A histidine partway along a helix, flanked by serines, leucines and a glutamate, marks the site on archaeal ribonuclease P against which an antibody Fv was varied. All structures and outcomes were computed rather than measured, with each replacement judged from its predicted interface.

Target sequence: MGKRGKRSRTPKAQRTANARQIQSSLIHLLEVTESKDSILAHSSAKQILSLSRKHRLSLPSKAKSLLCRKCEIPFVYGSNVRTRIKNGMKIVTCLSCQNIRRYVVK

Starting Fv: VH: QVQLVQSGAEVKKPGSSVKVSCKASGGFFFGPLTHWVRQAPGQGLEWMGIILLLLRFEYYNQRFKGRVTITADESTSTAYMELSSLRSEDTAVYYCAREEYDGSKGYLYFVWGQGTLVTVSS VL: DIVMTQTPLSLSVTPGQPASISCRSSQSFLLDNGDTYFHWYLQKPGQSPQLLIYEVSNRFSGVPDRFSGSGSGTDFTLKISRVEAEDVGVYYCMQLRKLRLTFGQGTKLEIK

The predicted pose of the binder on its target:
């Protein structure tokens, strides 16, 4: 089974791997940045989600704790997000858009 | 595997400027954070600043604020560090270091350029 | 501001003997999920730094198993079970915090 096209084109698998690398770097940046309310943090959150949509990538668990998936803003704990434990569930509420996500506590 | 190739050694006079290049090959340029670090002879490593071209973000060590400018050229996959108003204490090897993510093993690490010696003769 | 302090700053070792290098951070970088972006690098004479241990205890590809890392919180240790001539150089602890790299002062390892 030989290749059909010219070698100048990036295979879909390589484009997806590149997108995952970019997303992982942005998640790391969002995790380690000093201010979660900065322009950098907001840009990172939007790009992380955009890469998941464009390349059909599942959102990593780490990113789910760092940003709101509905309104695409970074979480600033103590400000725009509320976390509660109830009946063995971790309940995360985005206070900007009222989106609620529930996770099993292990 | 990405490789970072830096420009060659330079000899400069005090008061002038130097611009060191760092070309990425074998990898993707736009996502990873690129740091600049220097090492004076016989001394340790000193962080100078960072660039992320994708988000047009730059951040500098305040020790160098006003003298260091970090830029990048997407079309050539090259980052640049320019240090102005050179002094003899700026004699050092200058490194670029780029953050890389290993998707198969799930960790982050840095790839380093080979270093560029800048000598500021008084 | 984060300060990382290495001890010792210089180490002279007979080949085949063990070596141990400590690094203490002024602040803990343990993240909610237990991750710690703390690494060990070796800079051999005339070379750029090369990664030895990533995320506290994981050997980078190609690093001999005589190198091991350990630690938690603010205290970290690099051990070499049997020093060889090729291990000569300066060892740095490093971590990424607040978008900057923070380095220890370095530990110069020499062979007796």
């Amino acid at each position: 089974m030989g290749k059909r096209g010219k070698r100048s084109r990036t295979p879909k698998a390589q484009r997806t791997a590149n997108a995952r690398q970019i997303q992982s770097s942005l998640i790391h940046l969002l995790e380690v940045t000093e201010s979660k309310d900065s322009i950098l943090a907001h840009s990172s959150a939007k790009q992380i989600l955009s890469l998941s949509r464009k390349h059909r990538l599942s959102l990593p668990s780490k990113a789910k704790s760092l940003l709101c998936r509905k309104c695409e803003i970074p979480f600033v704990y103590g400000s725009n997000v509320r976390t509660r434990i109830k009946n063995g569930m971790k309940i995360v509420t985005c206070l900007s858009c009222q989106n609620i996500r529930r996770y099993v506590v292990k | 595997q990405v490789q970072l190739v830096q420009s060659g050694a330079e000899v400069k006079k005090p008061g002038s400027s130097v611009k060191v290049s760092c070309k990425a090959s074998g990898g993707f340029f736009f996502g990873p954070l690129t740091h600049w670090v220097r090492q004076a002879p016989g001394q340790g490593l000193e962080w100078m600043g960072i660039i992320l071209l994708l988000l047009r973000f730059e951040y500098y060590n305040q020790r160098f604020k006003g003298r260091v400018t970090i830029t990048a050229d997407e079309s050539t996959s090259t980052a640049y560090m320019e240090l102005s108003s050179l002094r003899s204490e700026d004699t050092a090897v200058y490194y670029c270091a780029r953050e890389e993510y290993d998707g198969s093993k799930g960790y982050l690490y840095f790839v380093w350029g080979q270093g560029t010696l800048v000598t500021v003769s008084s | 501001d984060i300060v990382m302090t290495q001890t010792p700053l210089s180490l002279s070792v007979t080949p085949g003997q063990p070596a141990s290098i400590s690094c203490r951070s002024s602040q803990s970088f343990l993240l909610d999920n237990g991750d710690t972006y703390f690494h060990w690098y070796l800079q051999k004479p005339g070379q750029s730094p090369q990664l030895l241990i990533y995320e506290v205890s994981n050997r980078f590809s190609g690093v001999p198993d005589r190198f091991s890392g350990s630690g938690s919180g603010t205290d970290f240790t690099l051990k070499i079970s049997r020093v060889e001539a090729e291990d000569v150089g300066v060892y740095y602890c490093m971590q990424l915090r607040k978008l900057r790299l923070t380095f220890g002062q370095g530990t110069k390892l020499e062979i007796k």

Numbering runs sequentially along each chain and follows no antibody scheme.

## Variant 1

G to L at heavy-chain position 31 was paired with L to R at light-chain position 31. The glycine had grazed target I22, and the leucine had rested against target E31. Predicted binding went down sharply, and the starting design was retained. No reliable pose emerged, so contacts could not explain the loss.

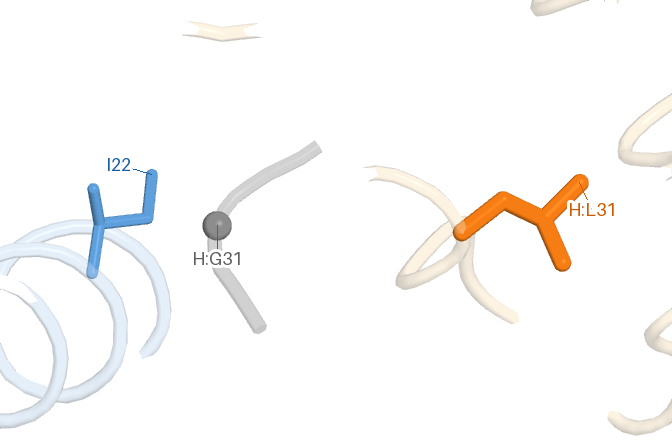
G (gray) to L (orange) at heavy-chain position 31, laid onto the earlier pose, with target I22 in blue. Each close-up shows one of several predicted models, with close polar atoms joined by dashes; the description keeps to bonds found in a majority of the models.

## Variant 2

The heavy chain received L to Q at position 55 and F to W at position 57. The leucine had contacted target L26, L40, S43 and S44, and the phenylalanine target L40. The computed effect on binding was unfavorable, and the pair was dropped. Both new residues touched target L40, and the glutamine hydrogen-bonded to S43 but lost L26 and S44. Reduced nonpolar coverage may have contributed.

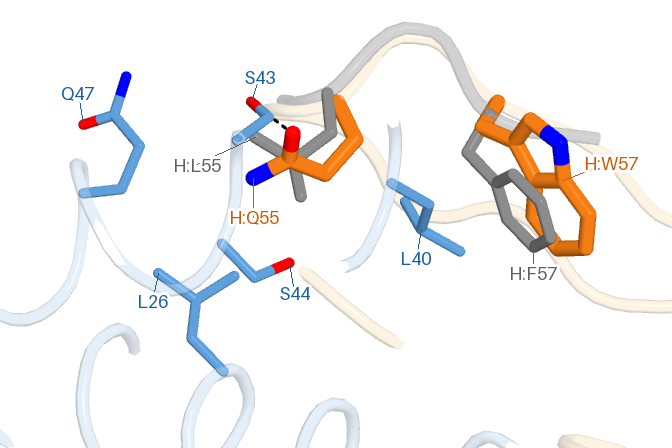
Heavy-chain L to Q at position 55 and F to W at position 57, with target L26, L40, S43 and S44.

## Variant 3

G to N at heavy-chain position 31 accompanied L to S at light-chain position 99. The original residues had brushed target I22 and packed against target T33, respectively. The predicted verdict was impaired binding, and neither was kept. The pose was uncertain, leaving the cause unresolved.

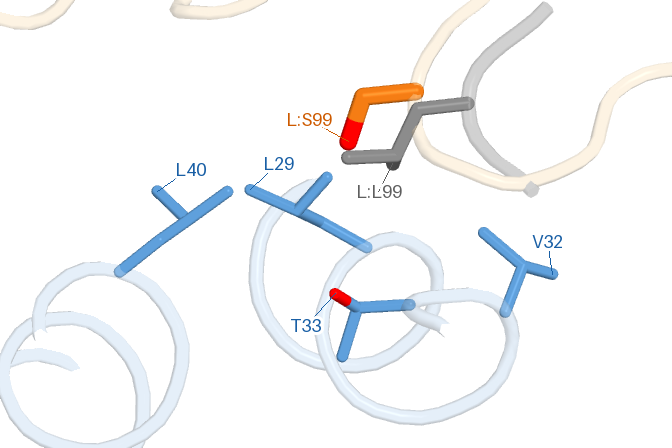
L to S at light-chain position 99, with target L29, V32, T33 and L40.

## Variant 4

The heavy-chain replacements were F to L at position 29 and E to I at position 100. The phenylalanine had lacked a stable contact, while the glutamate had hydrogen-bonded to target Q21. Engineered into the starting design, the pair tightened modelled binding and was carried forward. The leucine only grazed target N18, and the isoleucine target Q21. These light contacts neither explained the gain nor singled out one replacement.

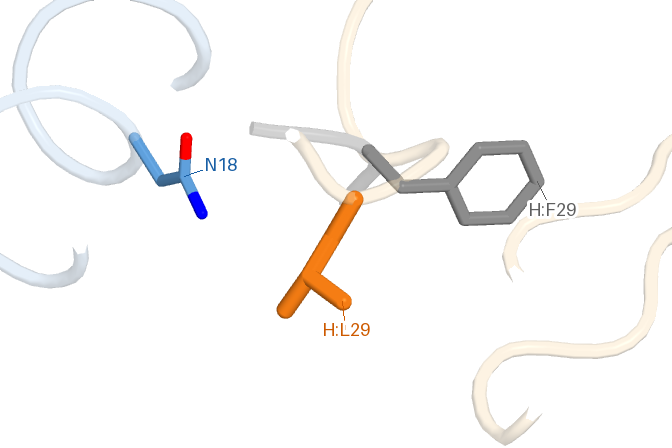
F to L at heavy-chain position 29 near target N18, with the old binder laid onto the new pose.

## Variant 5

L to Y at heavy-chain position 33 replaced a residue that had met target S25 through packing and a backbone hydrogen bond. Afterward, the Fv was expected to bind far more loosely than the best design so far, which was retained. No dependable pose was obtained, but the position may fit leucine too closely to accept a different shape.

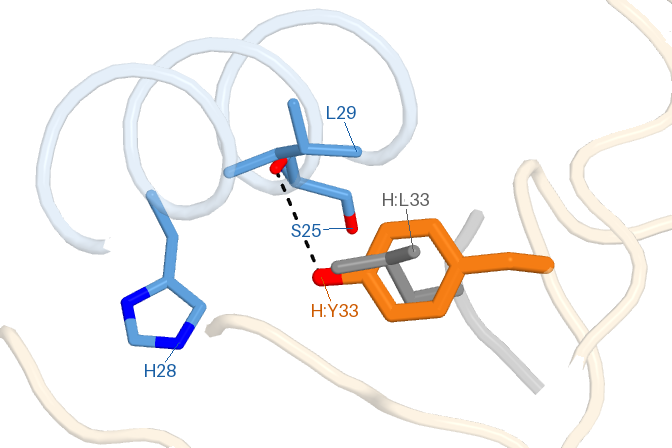
L to Y at heavy-chain position 33, with target S25, H28 and L29.

## Variant 6

L to P at heavy-chain position 33 was combined with L to Y at light-chain position 31. The leucines had contacted target S25 and E31, respectively. According to the prediction, affinity probably fell greatly, and both were discarded. The pose was unresolved, although proline, which restricts the backbone and lacks an amide hydrogen, might have disrupted the bond to target S25.

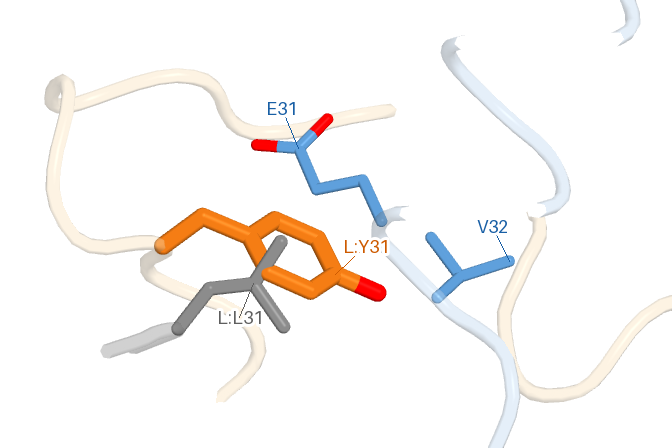
L to Y at light-chain position 31, with target E31 and V32.

## Variant 7

Y to H at light-chain position 37 altered a residue that had packed against target H28, E31 and V32 and hydrogen-bonded to E31 and K62. Predicted binding stayed about level, and the tyrosine was kept. Histidine preserved everything except the bond to target K62, suggesting that this bond was dispensable.

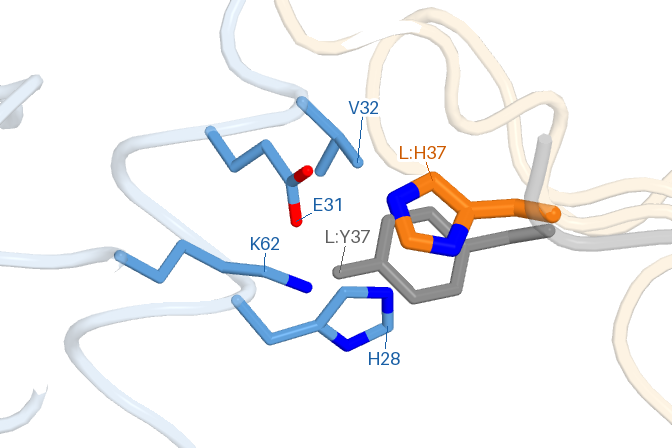
Y to H at light-chain position 37, with target H28, E31, V32 and K62.

## Variant 8

F to L at heavy-chain position 57 removed a ring that had lain against target L40. The computed effect on binding was strongly unfavorable, and the replacement was rejected. Leucine still reached target L40, but heavy-chain L55 lost target S44. An aromatic ring here may help position the surrounding loop.

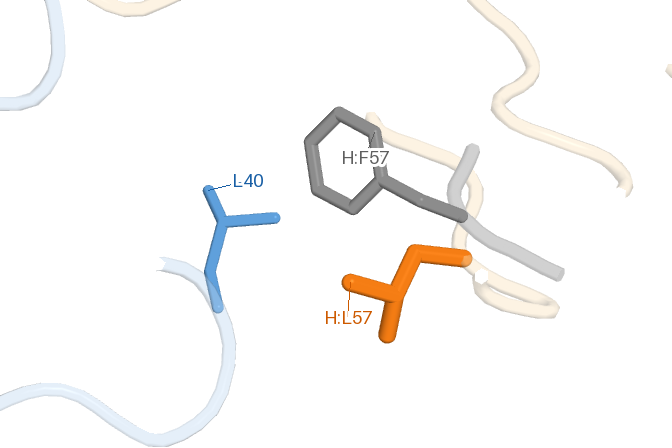
F to L at heavy-chain position 57, with target L40.

## Variant 9

The heavy chain received L to W at position 52 and Y to S at position 101. The leucine had touched target L26, while the tyrosine had touched target S24 and made a backbone hydrogen bond to Q21. The predicted verdict was severely impaired binding, and neither was kept. Tryptophan contacted target S25, L26 and L29, and serine hydrogen-bonded to S24. The bond to target Q21 disappeared and heavy-chain L55 left target S44, perhaps reflecting displaced loops.

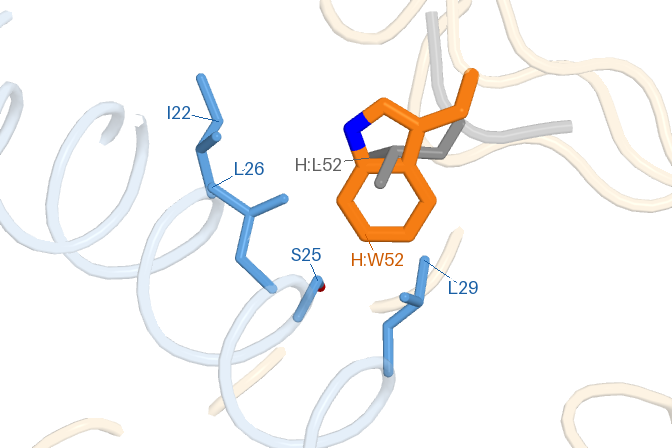
L to W at heavy-chain position 52, with target I22, S25, L26 and L29.

## Variant 10

E to F at heavy-chain position 99 replaced a hydrogen-bond partner of target S25. Introduced into the best design so far, it tightened modelled binding and was carried forward. Phenylalanine packed against target H28, while light-chain L96 exchanged packing on that histidine for a backbone hydrogen bond. Light-chain N33 lost its bond to target E31. An aromatic face probably suited the histidine ring better than a carboxylate, which is costly to bury.

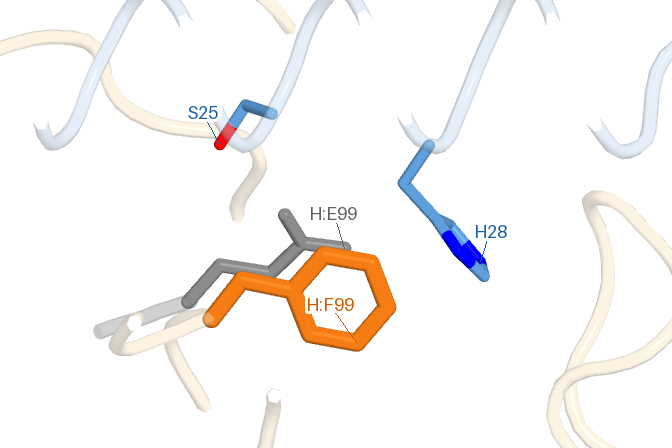
E to F at heavy-chain position 99, with target S25 and H28.

## Variant 11

L to W at heavy-chain position 33 accompanied D to L at light-chain position 35. The leucine had engaged target S25, and the aspartate had formed a salt bridge with target K62 near the like-charged E31. The resulting Fv was expected to bind much more loosely and was set aside. Tryptophan touched target S25, L26 and L29 without the backbone bond, and the new leucine only skimmed target E31 and K62. Heavy-chain L52, L55 and F57 lost contacts, so crowding and the missing salt bridge were both plausible causes.

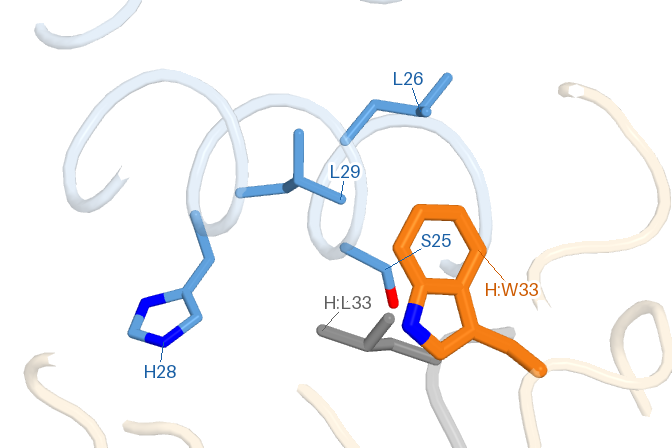
L to W at heavy-chain position 33, with target S25, L26, H28 and L29.

## Variant 12

L to Y at heavy-chain position 55 was paired with D to Q at light-chain position 35. The leucine had contacted target L26, S43, S44 and Q47, and the aspartate had paired with target K62. Computed affinity dropped steeply, and neither was retained. Tyrosine hydrogen-bonded to target S44, while glutamine scarcely reached target E31 and K62. Losing the salt bridge, along with heavy-chain contacts to target S25, L26 and L29, may have outweighed the new bonds.

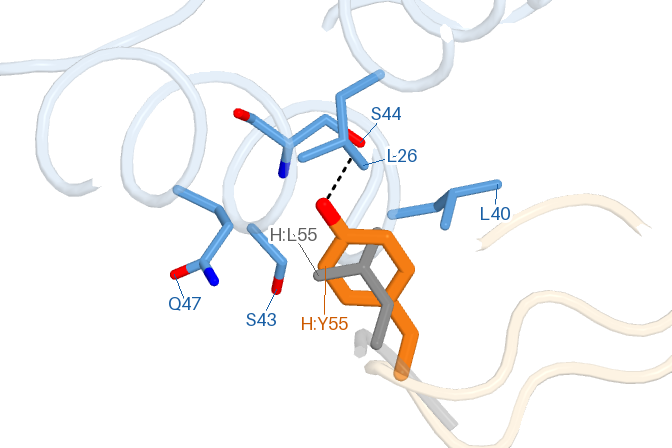
L to Y at heavy-chain position 55, with target L26, L40, S43, S44 and Q47.

## Variant 13

The heavy-chain replacements were L to P at position 29 and F to V at position 57. The leucine had grazed target N18, and the phenylalanine had covered target L29 and L40. Predicted binding went down markedly, and the pair was dropped. Proline packed against target N18, but valine made no lasting contact, and heavy-chain L33 lost its bond to target S25. Valine was possibly too short, though proline may also have distorted its loop.

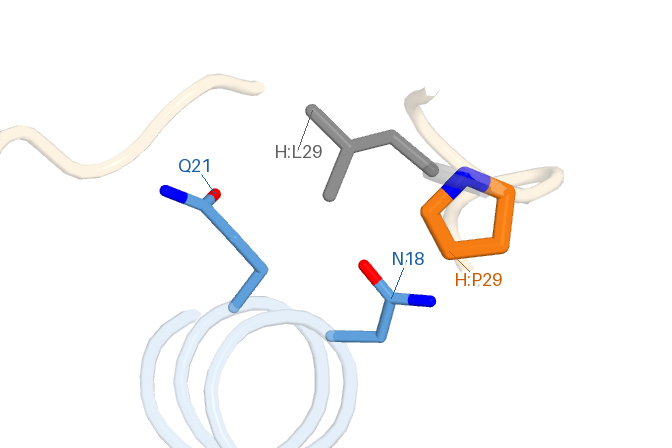
L to P at heavy-chain position 29, with target N18 and Q21.

## Variant 14

The heavy chain received L to P at position 53 and L to Y at position 108. The former leucine had lacked stable contacts, and the latter had brushed target S24 and H28. The computed effect on binding was favorable, and both were carried forward. Proline made no steady contact, tyrosine lightly touched target S24, I27 and K62, and heavy-chain F99 gained packing against target S25. Either replacement might have settled the loops more favorably.

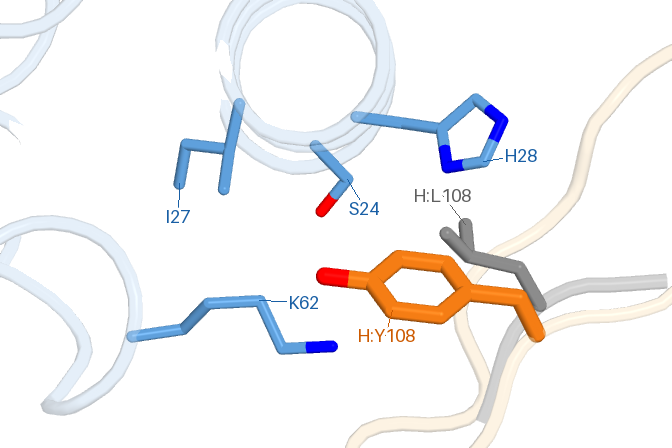
L to Y at heavy-chain position 108, with target S24, I27, H28 and K62.

## Variant 15

L to G at heavy-chain position 52 was combined with L to R at light-chain position 31. The leucines had rested against target L26 and E31, respectively. The predicted verdict was greatly impaired binding, and neither was kept. Arginine formed a salt bridge with target E31, but glycine lost contact, and heavy-chain G27, P32 and L33 lost interactions with target N18, Q21 and S25. Removing the side chain at heavy-chain position 52 may have left the neighboring loop unsupported.

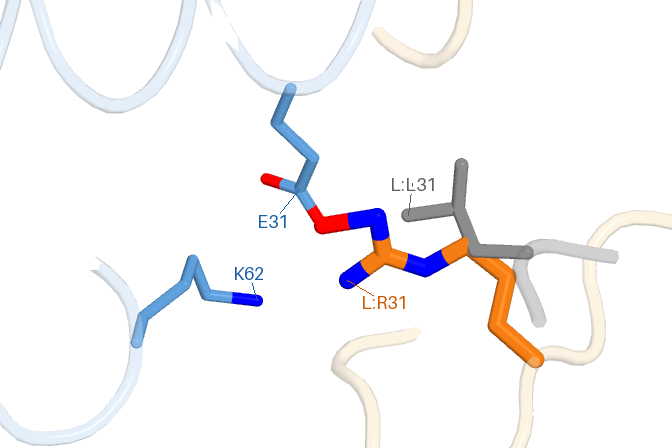
L to R at light-chain position 31, with target E31 and K62.

## Final design and site preferences

Variant 14 was the best overall, with predicted binding far better than that of the start. It carried the heavy-chain replacements L29, P53, F99, I100 and Y108.

Final Fv: VH: QVQLVQSGAEVKKPGSSVKVSCKASGGFLFGPLTHWVRQAPGQGLEWMGIILPLLRFEYYNQRFKGRVTITADESTSTAYMELSSLRSEDTAVYYCARFIYDGSKGYYYFVWGQGTLVTVSS VL: DIVMTQTPLSLSVTPGQPASISCRSSQSFLLDNGDTYFHWYLQKPGQSPQLLIYEVSNRFSGVPDRFSGSGSGTDFTLKISRVEAEDVGVYYCMQLRKLRLTFGQGTKLEIK

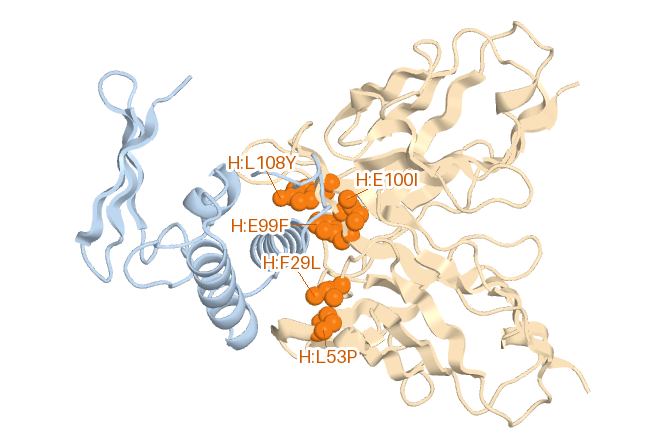
The final complex, with the target pale blue, the binder pale orange and side chains differing from the start as orange spheres.

The predictions favored nonpolar packing along the target helix, supported by backbone hydrogen bonds. Single replacements gave the clearest preferences, all in the heavy chain: phenylalanine at position 99 against target H28, leucine at 33 against target S25, and phenylalanine at 57 against target L29 and L40. Light-chain position 37 accepted tyrosine or histidine.

Less certainly, paired replacements favored leucines at heavy-chain positions 52 and 55 beside target L26, leucine at light-chain position 31, and aspartate at light-chain position 35 opposite target K62. Heavy-chain L29 with I100, and P53 with Y108, were supported only as pairs. The predictions disfavored variants with bulky rings at heavy-chain positions 33, 52 or 55, or smaller aliphatic residues at 57, and new polar contacts did not rescue variants that disturbed this packing.